# Editing a minibinder against a DUF1033 protein

The target is a DUF1033 family protein from Abyssicoccus albus: MGYQICIIKSDFEGWFLFDDWKDYIIHSTEVISDMDRFIDIYQSLYTQYSKCRNQIKIGEYDILSMSNPKEVTYCESCEEDLQIYYSFIILKDNDVCNSPVNLSGII

The starting design is a 75-residue minibinder: GPSEKYIIVAEKIADVIEKALKEGKSPESIQEILNSMLKDYGEKVTRVIKKLIAKLLQERGWSYKELAKILLKKN

The two are predicted to dock like this:
């Protein structure tokens, strides 16, 4: 029994979980069965992605979402720039789930 | 950020959603109302408006967990 960490890059915070959210995955870990290894991997990814993103929040399912106000993408149909978010979504058996560990000490 | 025209639309819809929440309507019933009001927008614009609705209702004191049940999926 194990967990995966999926990172999405999108114009919405990951906890919205729009039904096409998997189309925005830019990185997905192997299945992680060892929780010490889960902590190390999560922390390493957090350190990597938070270097340039100072707007950080956790929402439903312990989904972490990070943004930088300068990282935007133009939406032609909206006729405006949309904020880019990087979100960490935790899966168990391909289903979104809460973190198996307390994230407060990692973040 | 989002254009003023979508903020105005989001404010009108937020008022309708908040009234339904105060009346005790189910998340499923409120989701149907939301989907009906947004049916003529494209997917990207719909997401922009939904995000604005969430922000407006959070500012009025509604929890994000409550709002996520209404705003998740089904166009």
């Amino acid at each position: 029994m194990g967990y995966q960490i999926c990172i999405i890059k999108s114009d919405f915070e990951g906890w919205f979980l729009f039904d096409d959210w998997k189309d925005y995955i830019i990185h997905s870990t192997e299945v992680i069965s060892d929780m010490d290894r889960f902590i190390d991997i999560y922390q390493s990814l957090y350190t990597q992605y938070s270097k340039c993103r100072n707007q950080i929040k956790i929402g439903e399912y312990d989904i972490l979402s990070m943004s930088n106000p300068k990282e935007v993408t133009y939406c032609e149909s909206c006729e405006e720039d949309l904020q880019i978010y990087y979100s960490f979504i935790i899966l168990k058996d391909n289903d979104v789930c809460n973190s198996p560990v307390n994230l407060s000490g990692i973040i | 950020g989002p254009s003023e025209k979508y903020i105005i639309v989001a404010e009108k819809i937020a008022d309708v959603i908040e009234k339904a929440l105060k009346e005790g309507k189910s998340p499923e019933s409120i989701q149907e109302i939301l989907n009906s009001m947004l049916k003529d927008y494209g997917e990207k614009v719909t997401r922009v408006i939904k995000k604005l609705i969430a922000k407006l209702l959070q500012e009025r004191g509604w929890s994000y967990k409550e709002l996520a049940k209404i705003l998740l999926k089904k166009n």

The site lies mostly on loops. One stretch of the target carries the aromatic residues F12, W15, F16 and F18 among the acidic D11, E13, D19 and D20. Another offers C75, S77, C78, E80 and L82. The binder meets them mainly with helices 3 and 4.

All structures and binding effects described here are inferred by computation, not observed in experiments. Each variant edits the baseline, the best binder so far, and its edits are kept only if it ranks higher.

## K50D and Y64Q

What happens when K50D reverses a charge on helix 3 and Y64Q removes a ring from helix 4?

Result: The variant ranks far lower. In the baseline, Y64 rests against target W15, while K50 only grazes target F18. The edited binder cannot be placed reliably. Lost aromatic packing is a plausible cause, though the charge reversal may contribute.

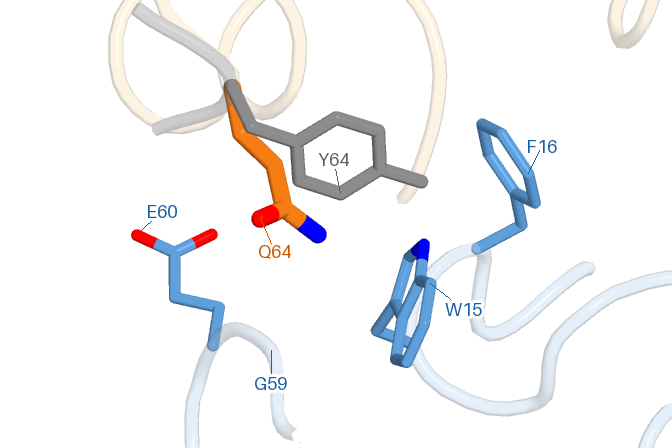
Y64Q near target W15, F16 and E60, with the old side chain gray, the new one orange and target residues blue. These views use one predicted model apiece and draw its polar contacts as dashes; some don't hold up in repeat predictions, and the text doesn't count them.

## P2I and L72K

How does the binder fare with P2I near its N-terminus and L72K on helix 4?

Result: Predicted binding is weaker. Position 2 loses a faint touch on target E80. L72 lies against target F16, whereas K72 makes a backbone-to-backbone hydrogen bond with target D19. That bond may be poor compensation for a nonpolar side chain covering a ring.

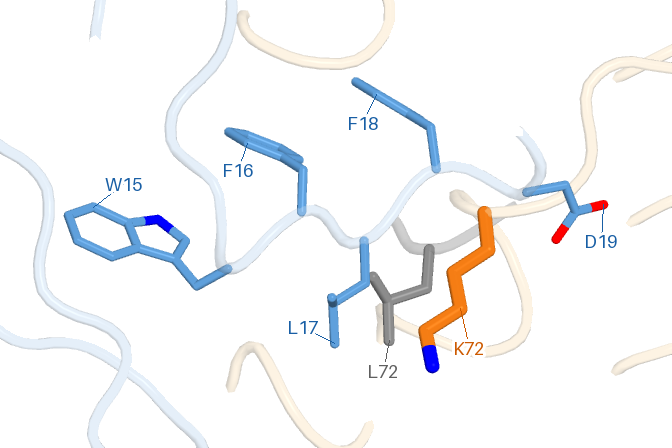
L72K beside target F16, L17, F18 and D19.

## P2V and R47I

Suppose P2V and R47I bring in two branched, nonpolar side chains. What follows?

Result: The pair is predicted to be very harmful, and no dependable binding arrangement emerges. P2 is peripheral, but R47, on helix 3, leans on target F18 and forms a salt bridge with target D20. Isoleucine lacks both the reach and the charge, making it the likelier cause.

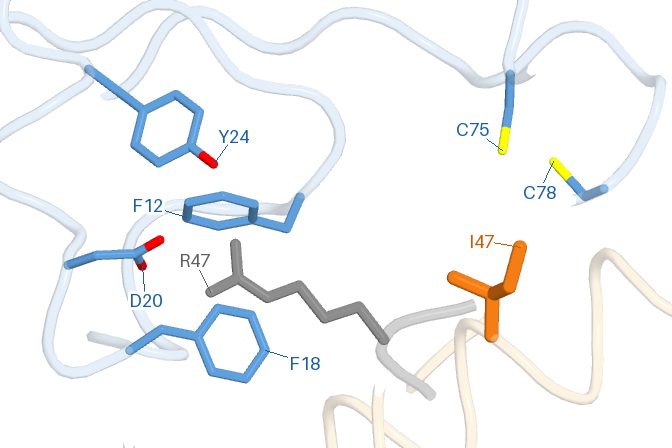
R47I with target F12, F18, D20 and Y24.

## V9A and A54M

V9A shrinks a side chain on helix 1, and A54M lengthens one on helix 3. Which way does the ranking move?

Result: The variant ranks far higher and becomes the baseline. Position 9 has no lasting target contact in either form. A54 hardly reaches target F16, but M54 settles against it, although binder V48 loses target L82. Flexible, nonpolar methionine suits an aromatic surface and may explain the gain, but V9A could also matter.

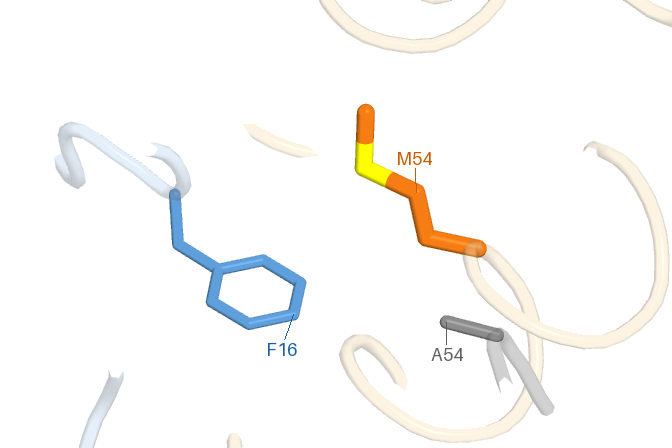
A54M next to target F16.

## R47G and K74L

What if R47G and K74L remove two positive charges?

Result: Predicted binding is much weaker, with no trustworthy placement on the target. Glycine cannot replace the contacts of R47 with target F18 and D20, and it may loosen helix 3. In the baseline's tail, K74 touches target D19 and hydrogen-bonds to it through its backbone, so that edit may add to the cost.

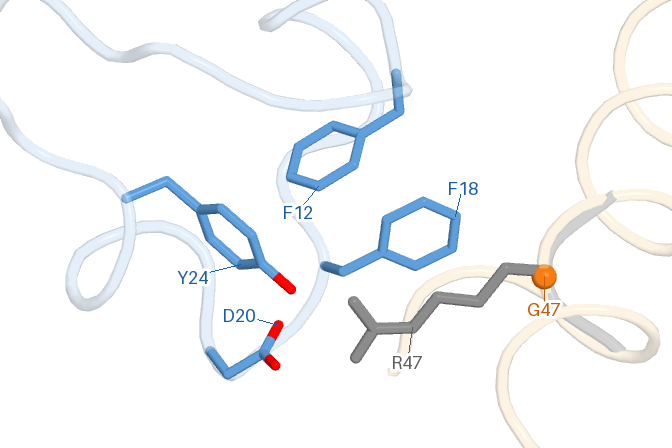
R47G, laid onto the baseline's pose, near target F12, F18, D20 and Y24.

## Y6F and E43F

How do two phenylalanines fit, Y6F on helix 1 and E43F on helix 3?

Result: The variant is far inferior by the score. F6 still touches target C78 but lacks the hydroxyl to bond with its backbone. E43F removes a negative charge near target D20 without adding a stable contact. Binder R47 switches its salt bridge from target D20 to D11, and binder K44 loses target D11 and C75. Either the missing bond or this reshuffling could be responsible.

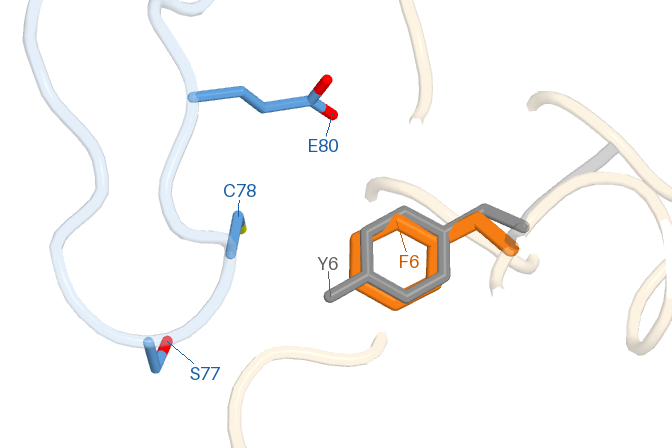
Y6F beside target S77, C78 and E80.

## G1Q and K51A

What comes of G1Q at the binder's tip together with K51A on helix 3?

Result: This design is predicted to bind much worse. Position 1 skims target E80 either way. K51 hydrogen-bonds to the backbone of target D11 and lies across target F12, F16 and F18, while alanine keeps only F16. Binder K74 also loses its bond to target D19. Alanine is probably too small for this aromatic patch.

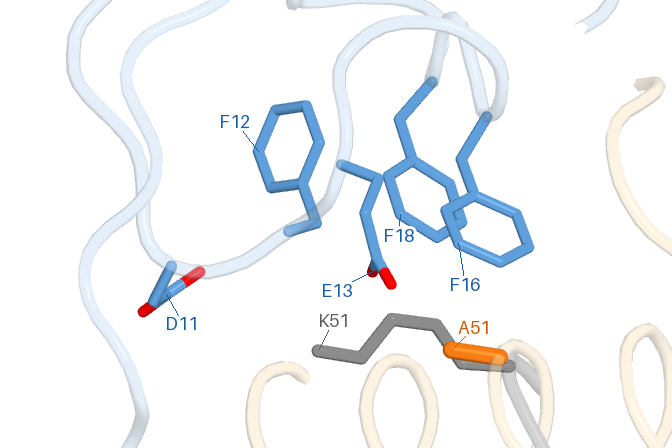
K51A among target D11, F12, F16 and F18.

## K44E and K73L

Does it matter if K44E reverses a charge on helix 3 while K73L removes one from the tail?

Result: The variant ranks lower. E44 stays against target C75 and gains a hydrogen bond to target S77, but the salt bridge to target D11 disappears. Position 73 loses a marginal contact with target D19. Elsewhere, binder R47 gains a bond to target Y24, and binder K74 loses its bond to target D19. The new bonds seem not to repay the losses.

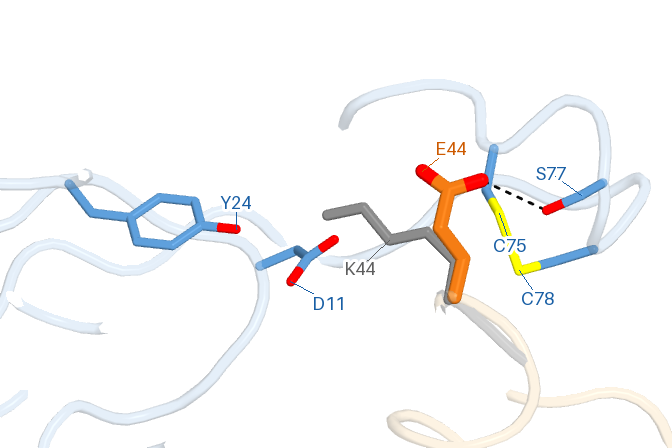
K44E with target D11, Y24, C75 and S77.

## P2L and Y64H

What happens when P2L accompanies Y64H, which puts a smaller ring on helix 4?

Result: The edits are predicted to be very harmful. L2 makes fuller contact with target E80 than proline does. In this baseline, Y64 hydrogen-bonds to the backbone of target W15 and touches target E60 and Y61. Histidine retains only E60, suggesting that tyrosine's reach matters.

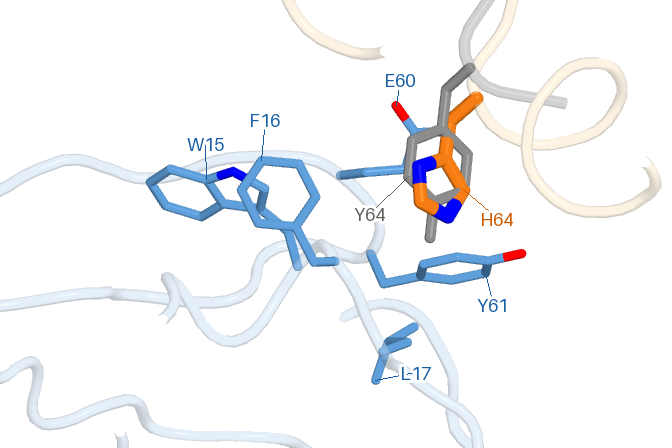
Y64H near target W15, E60 and Y61.

## V45P and K51V

How does helix 3 respond to a proline, V45P, and a valine, K51V?

Result: Predicted binding is stronger, and both edits join the baseline. P45 keeps the contact with target C78 and adds target S77. V51 gives up target D11 and F12 but holds both F16 and F18, so a charge appears dispensable here. Binder S3 and R47 gain hydrogen bonds to target E80 and Y24, respectively, and binder V48 regains target L82. The binder may sit more snugly, though neither edit can be credited alone.

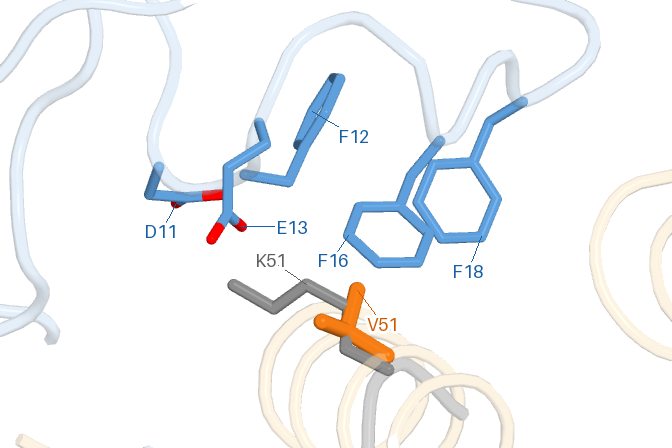
K51V among target D11, F12, F16 and F18.

## G1Y and L72I

G1Y adds a terminal ring, and L72I shifts a side chain's branch point. What is the effect?

Result: The variant ranks far lower. Position 1 loses its light contact with target E80 and D81. L72 covers target F16, L17 and F18, but isoleucine misses L17. Binder R47, K55 and Y64 also lose contacts with target Y24, F16 and Y61, respectively. Shape at position 72 may influence the wider fit.

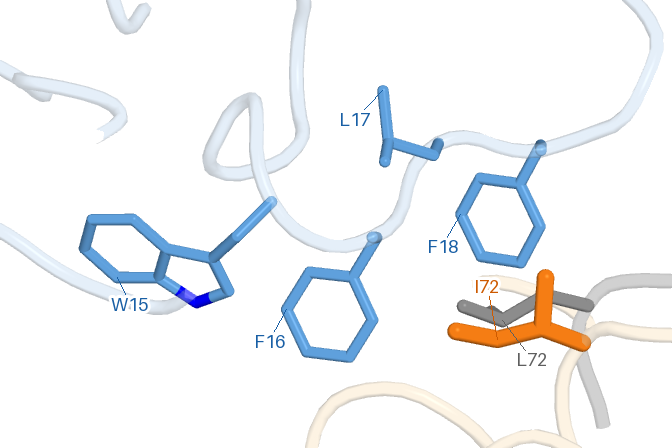
L72I beside target F16, L17 and F18.

## K5V and Q58S

What about shortening two side chains, with K5V on helix 1 and Q58S on helix 3?

Result: The design is predicted to bind much worse. K5 only brushes target C78, as Q58 does target F16, and neither replacement keeps a steady contact. Binder S3 loses a hydrogen bond to target E80. These small changes do not explain so large a drop.

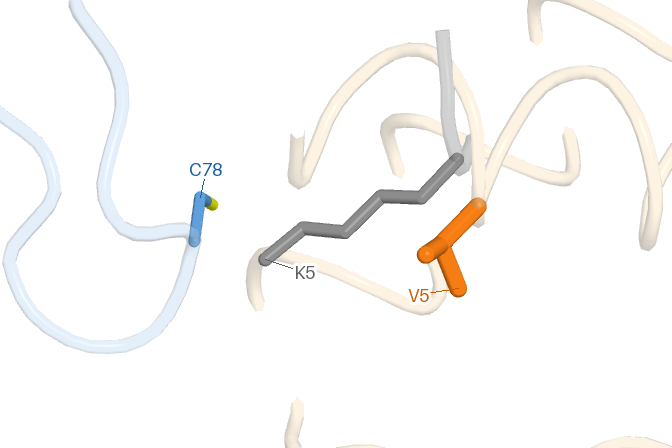
K5V near target C78.

## R47E and K73R

R47E reverses a charge, while K73R preserves one. How does the pair do?

Result: It is far inferior by the score, and its position on the target is uncertain. K73 scarcely meets target D19, whereas R47 engages target F18, D20 and Y24. Glutamate would probably repel D20. Together with the isoleucine and glycine variants, this points to a need for arginine's length and charge.

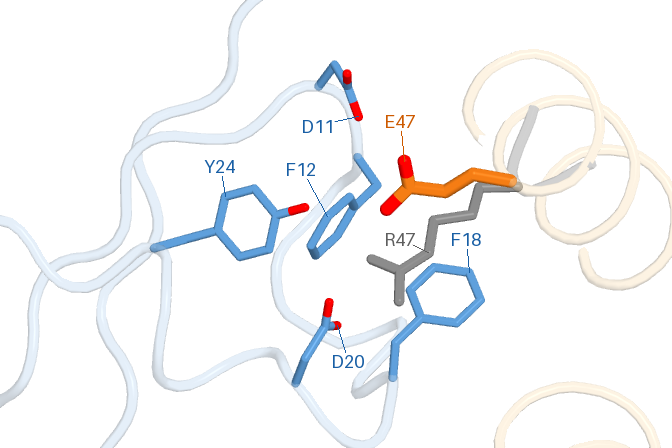
R47E, laid onto the baseline's pose, near target D11, F18, D20 and Y24.

## P45V and V51M

What if P45V restores the original valine while V51M supplies a longer side chain?

Result: Predicted binding is weaker. M51 adds target F12 to its contacts, but V45 loses target S77. The hydrogen bonds that binder S3 and R47 gained to target E80 and Y24 also vanish. Reaching another ring apparently does not offset these losses.

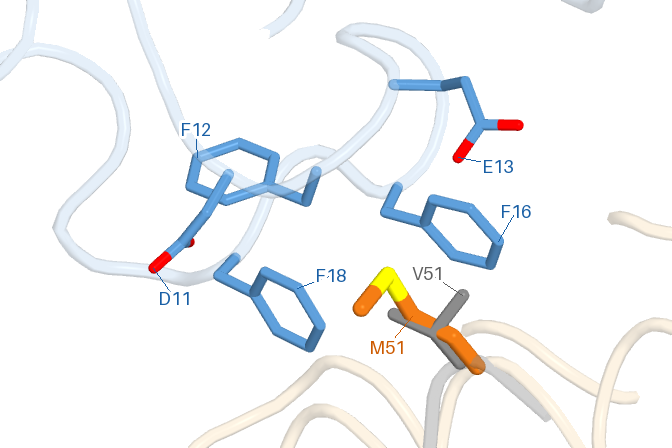
V51M with target F12, F16 and F18.

## E43L and E59K

Against this acidic site, what comes of replacing two helix 3 glutamates through E43L and E59K?

Result: The variant ranks far lower. Neither new residue holds on to the target, and E59 has no lasting contact to lose. As with E43F, binder R47 pairs with target D11 while binder K44 loses it. Binder Y6 also loses its bond to target C78 and its contact with target E80. Despite lying near the like charge of target D20, E43 may help organize its basic neighbors.

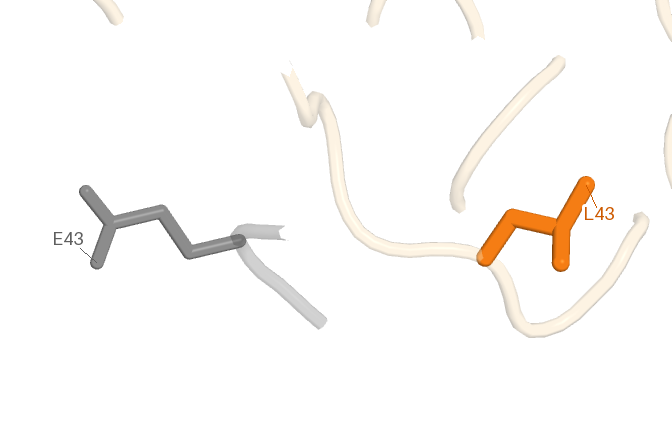
E43L, with the old binder laid onto the new pose and no target residue close enough to draw.

## Y6M and M54V

How does the design fare when Y6M removes a ring and M54V shortens a nonpolar side chain?

Result: The pair is predicted to be harmful. M6 cannot make tyrosine's hydrogen bond to the backbone of target C78 and only grazes target C78 and E80. Binder S3 also loses a bond to E80. Since V54 still meets target F16, position 6 is the likelier source of the decline.

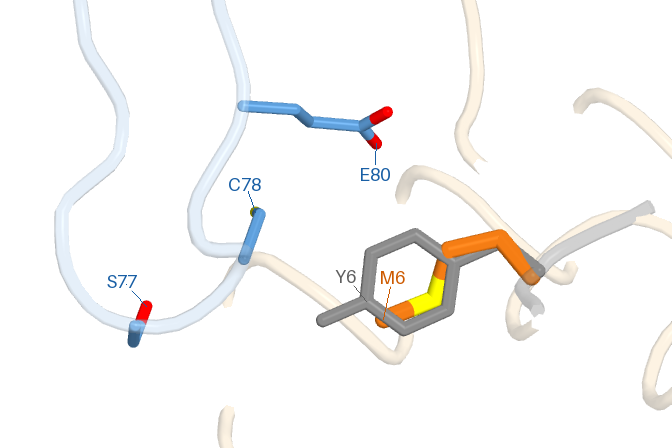
Y6M beside target S77, C78 and E80.

## The final design

The best design carries V9A, V45P, K51V and A54M, and it ranks far higher than the start, with a confidently predicted interface: GPSEKYIIAAEKIADVIEKALKEGKSPESIQEILNSMLKDYGEKPTRVIKVLIMKLLQERGWSYKELAKILLKKN

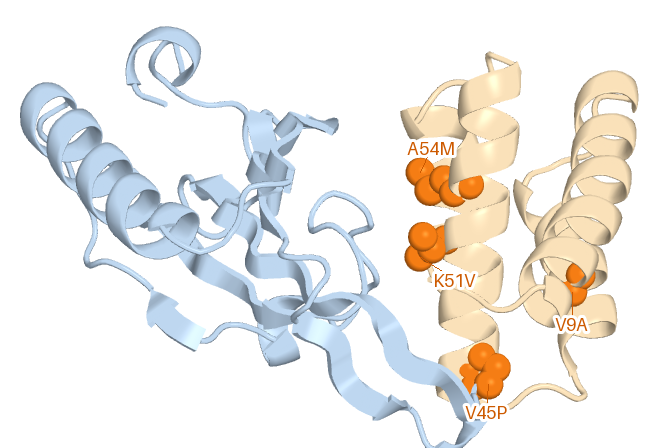
The final complex, with the target pale blue, the binder pale orange and side chains that differ from the start as orange spheres.

## What this target wants

The predictions favor nonpolar cover over target F16 and F18, supplied by valine at binder position 51, methionine at 54 and leucine at 72. Around that patch, they favor long, positive side chains: binder K44 pairs with target D11, binder K55 with target E13, and binder R47 with target D20 while also reaching F18 and Y24.

Tyrosines are preferred at binder positions 6 and 64, where they combine packing with hydrogen bonds to the target backbone at C78 and W15. Binder P45 fits against target S77 and C78, binder V48 covers target L82, and binder S3 and K74 bond to target E80 and D19.

Because the edits come in pairs, single-position lessons remain inferences. Still, the predictions argue against replacing binder R47 or either of these tyrosines, making position 44 acidic, shrinking 51 to alanine, or changing the shape or charge of L72. They also favor keeping binder E43 over a nonpolar substitute, even though it sits close to a target acid.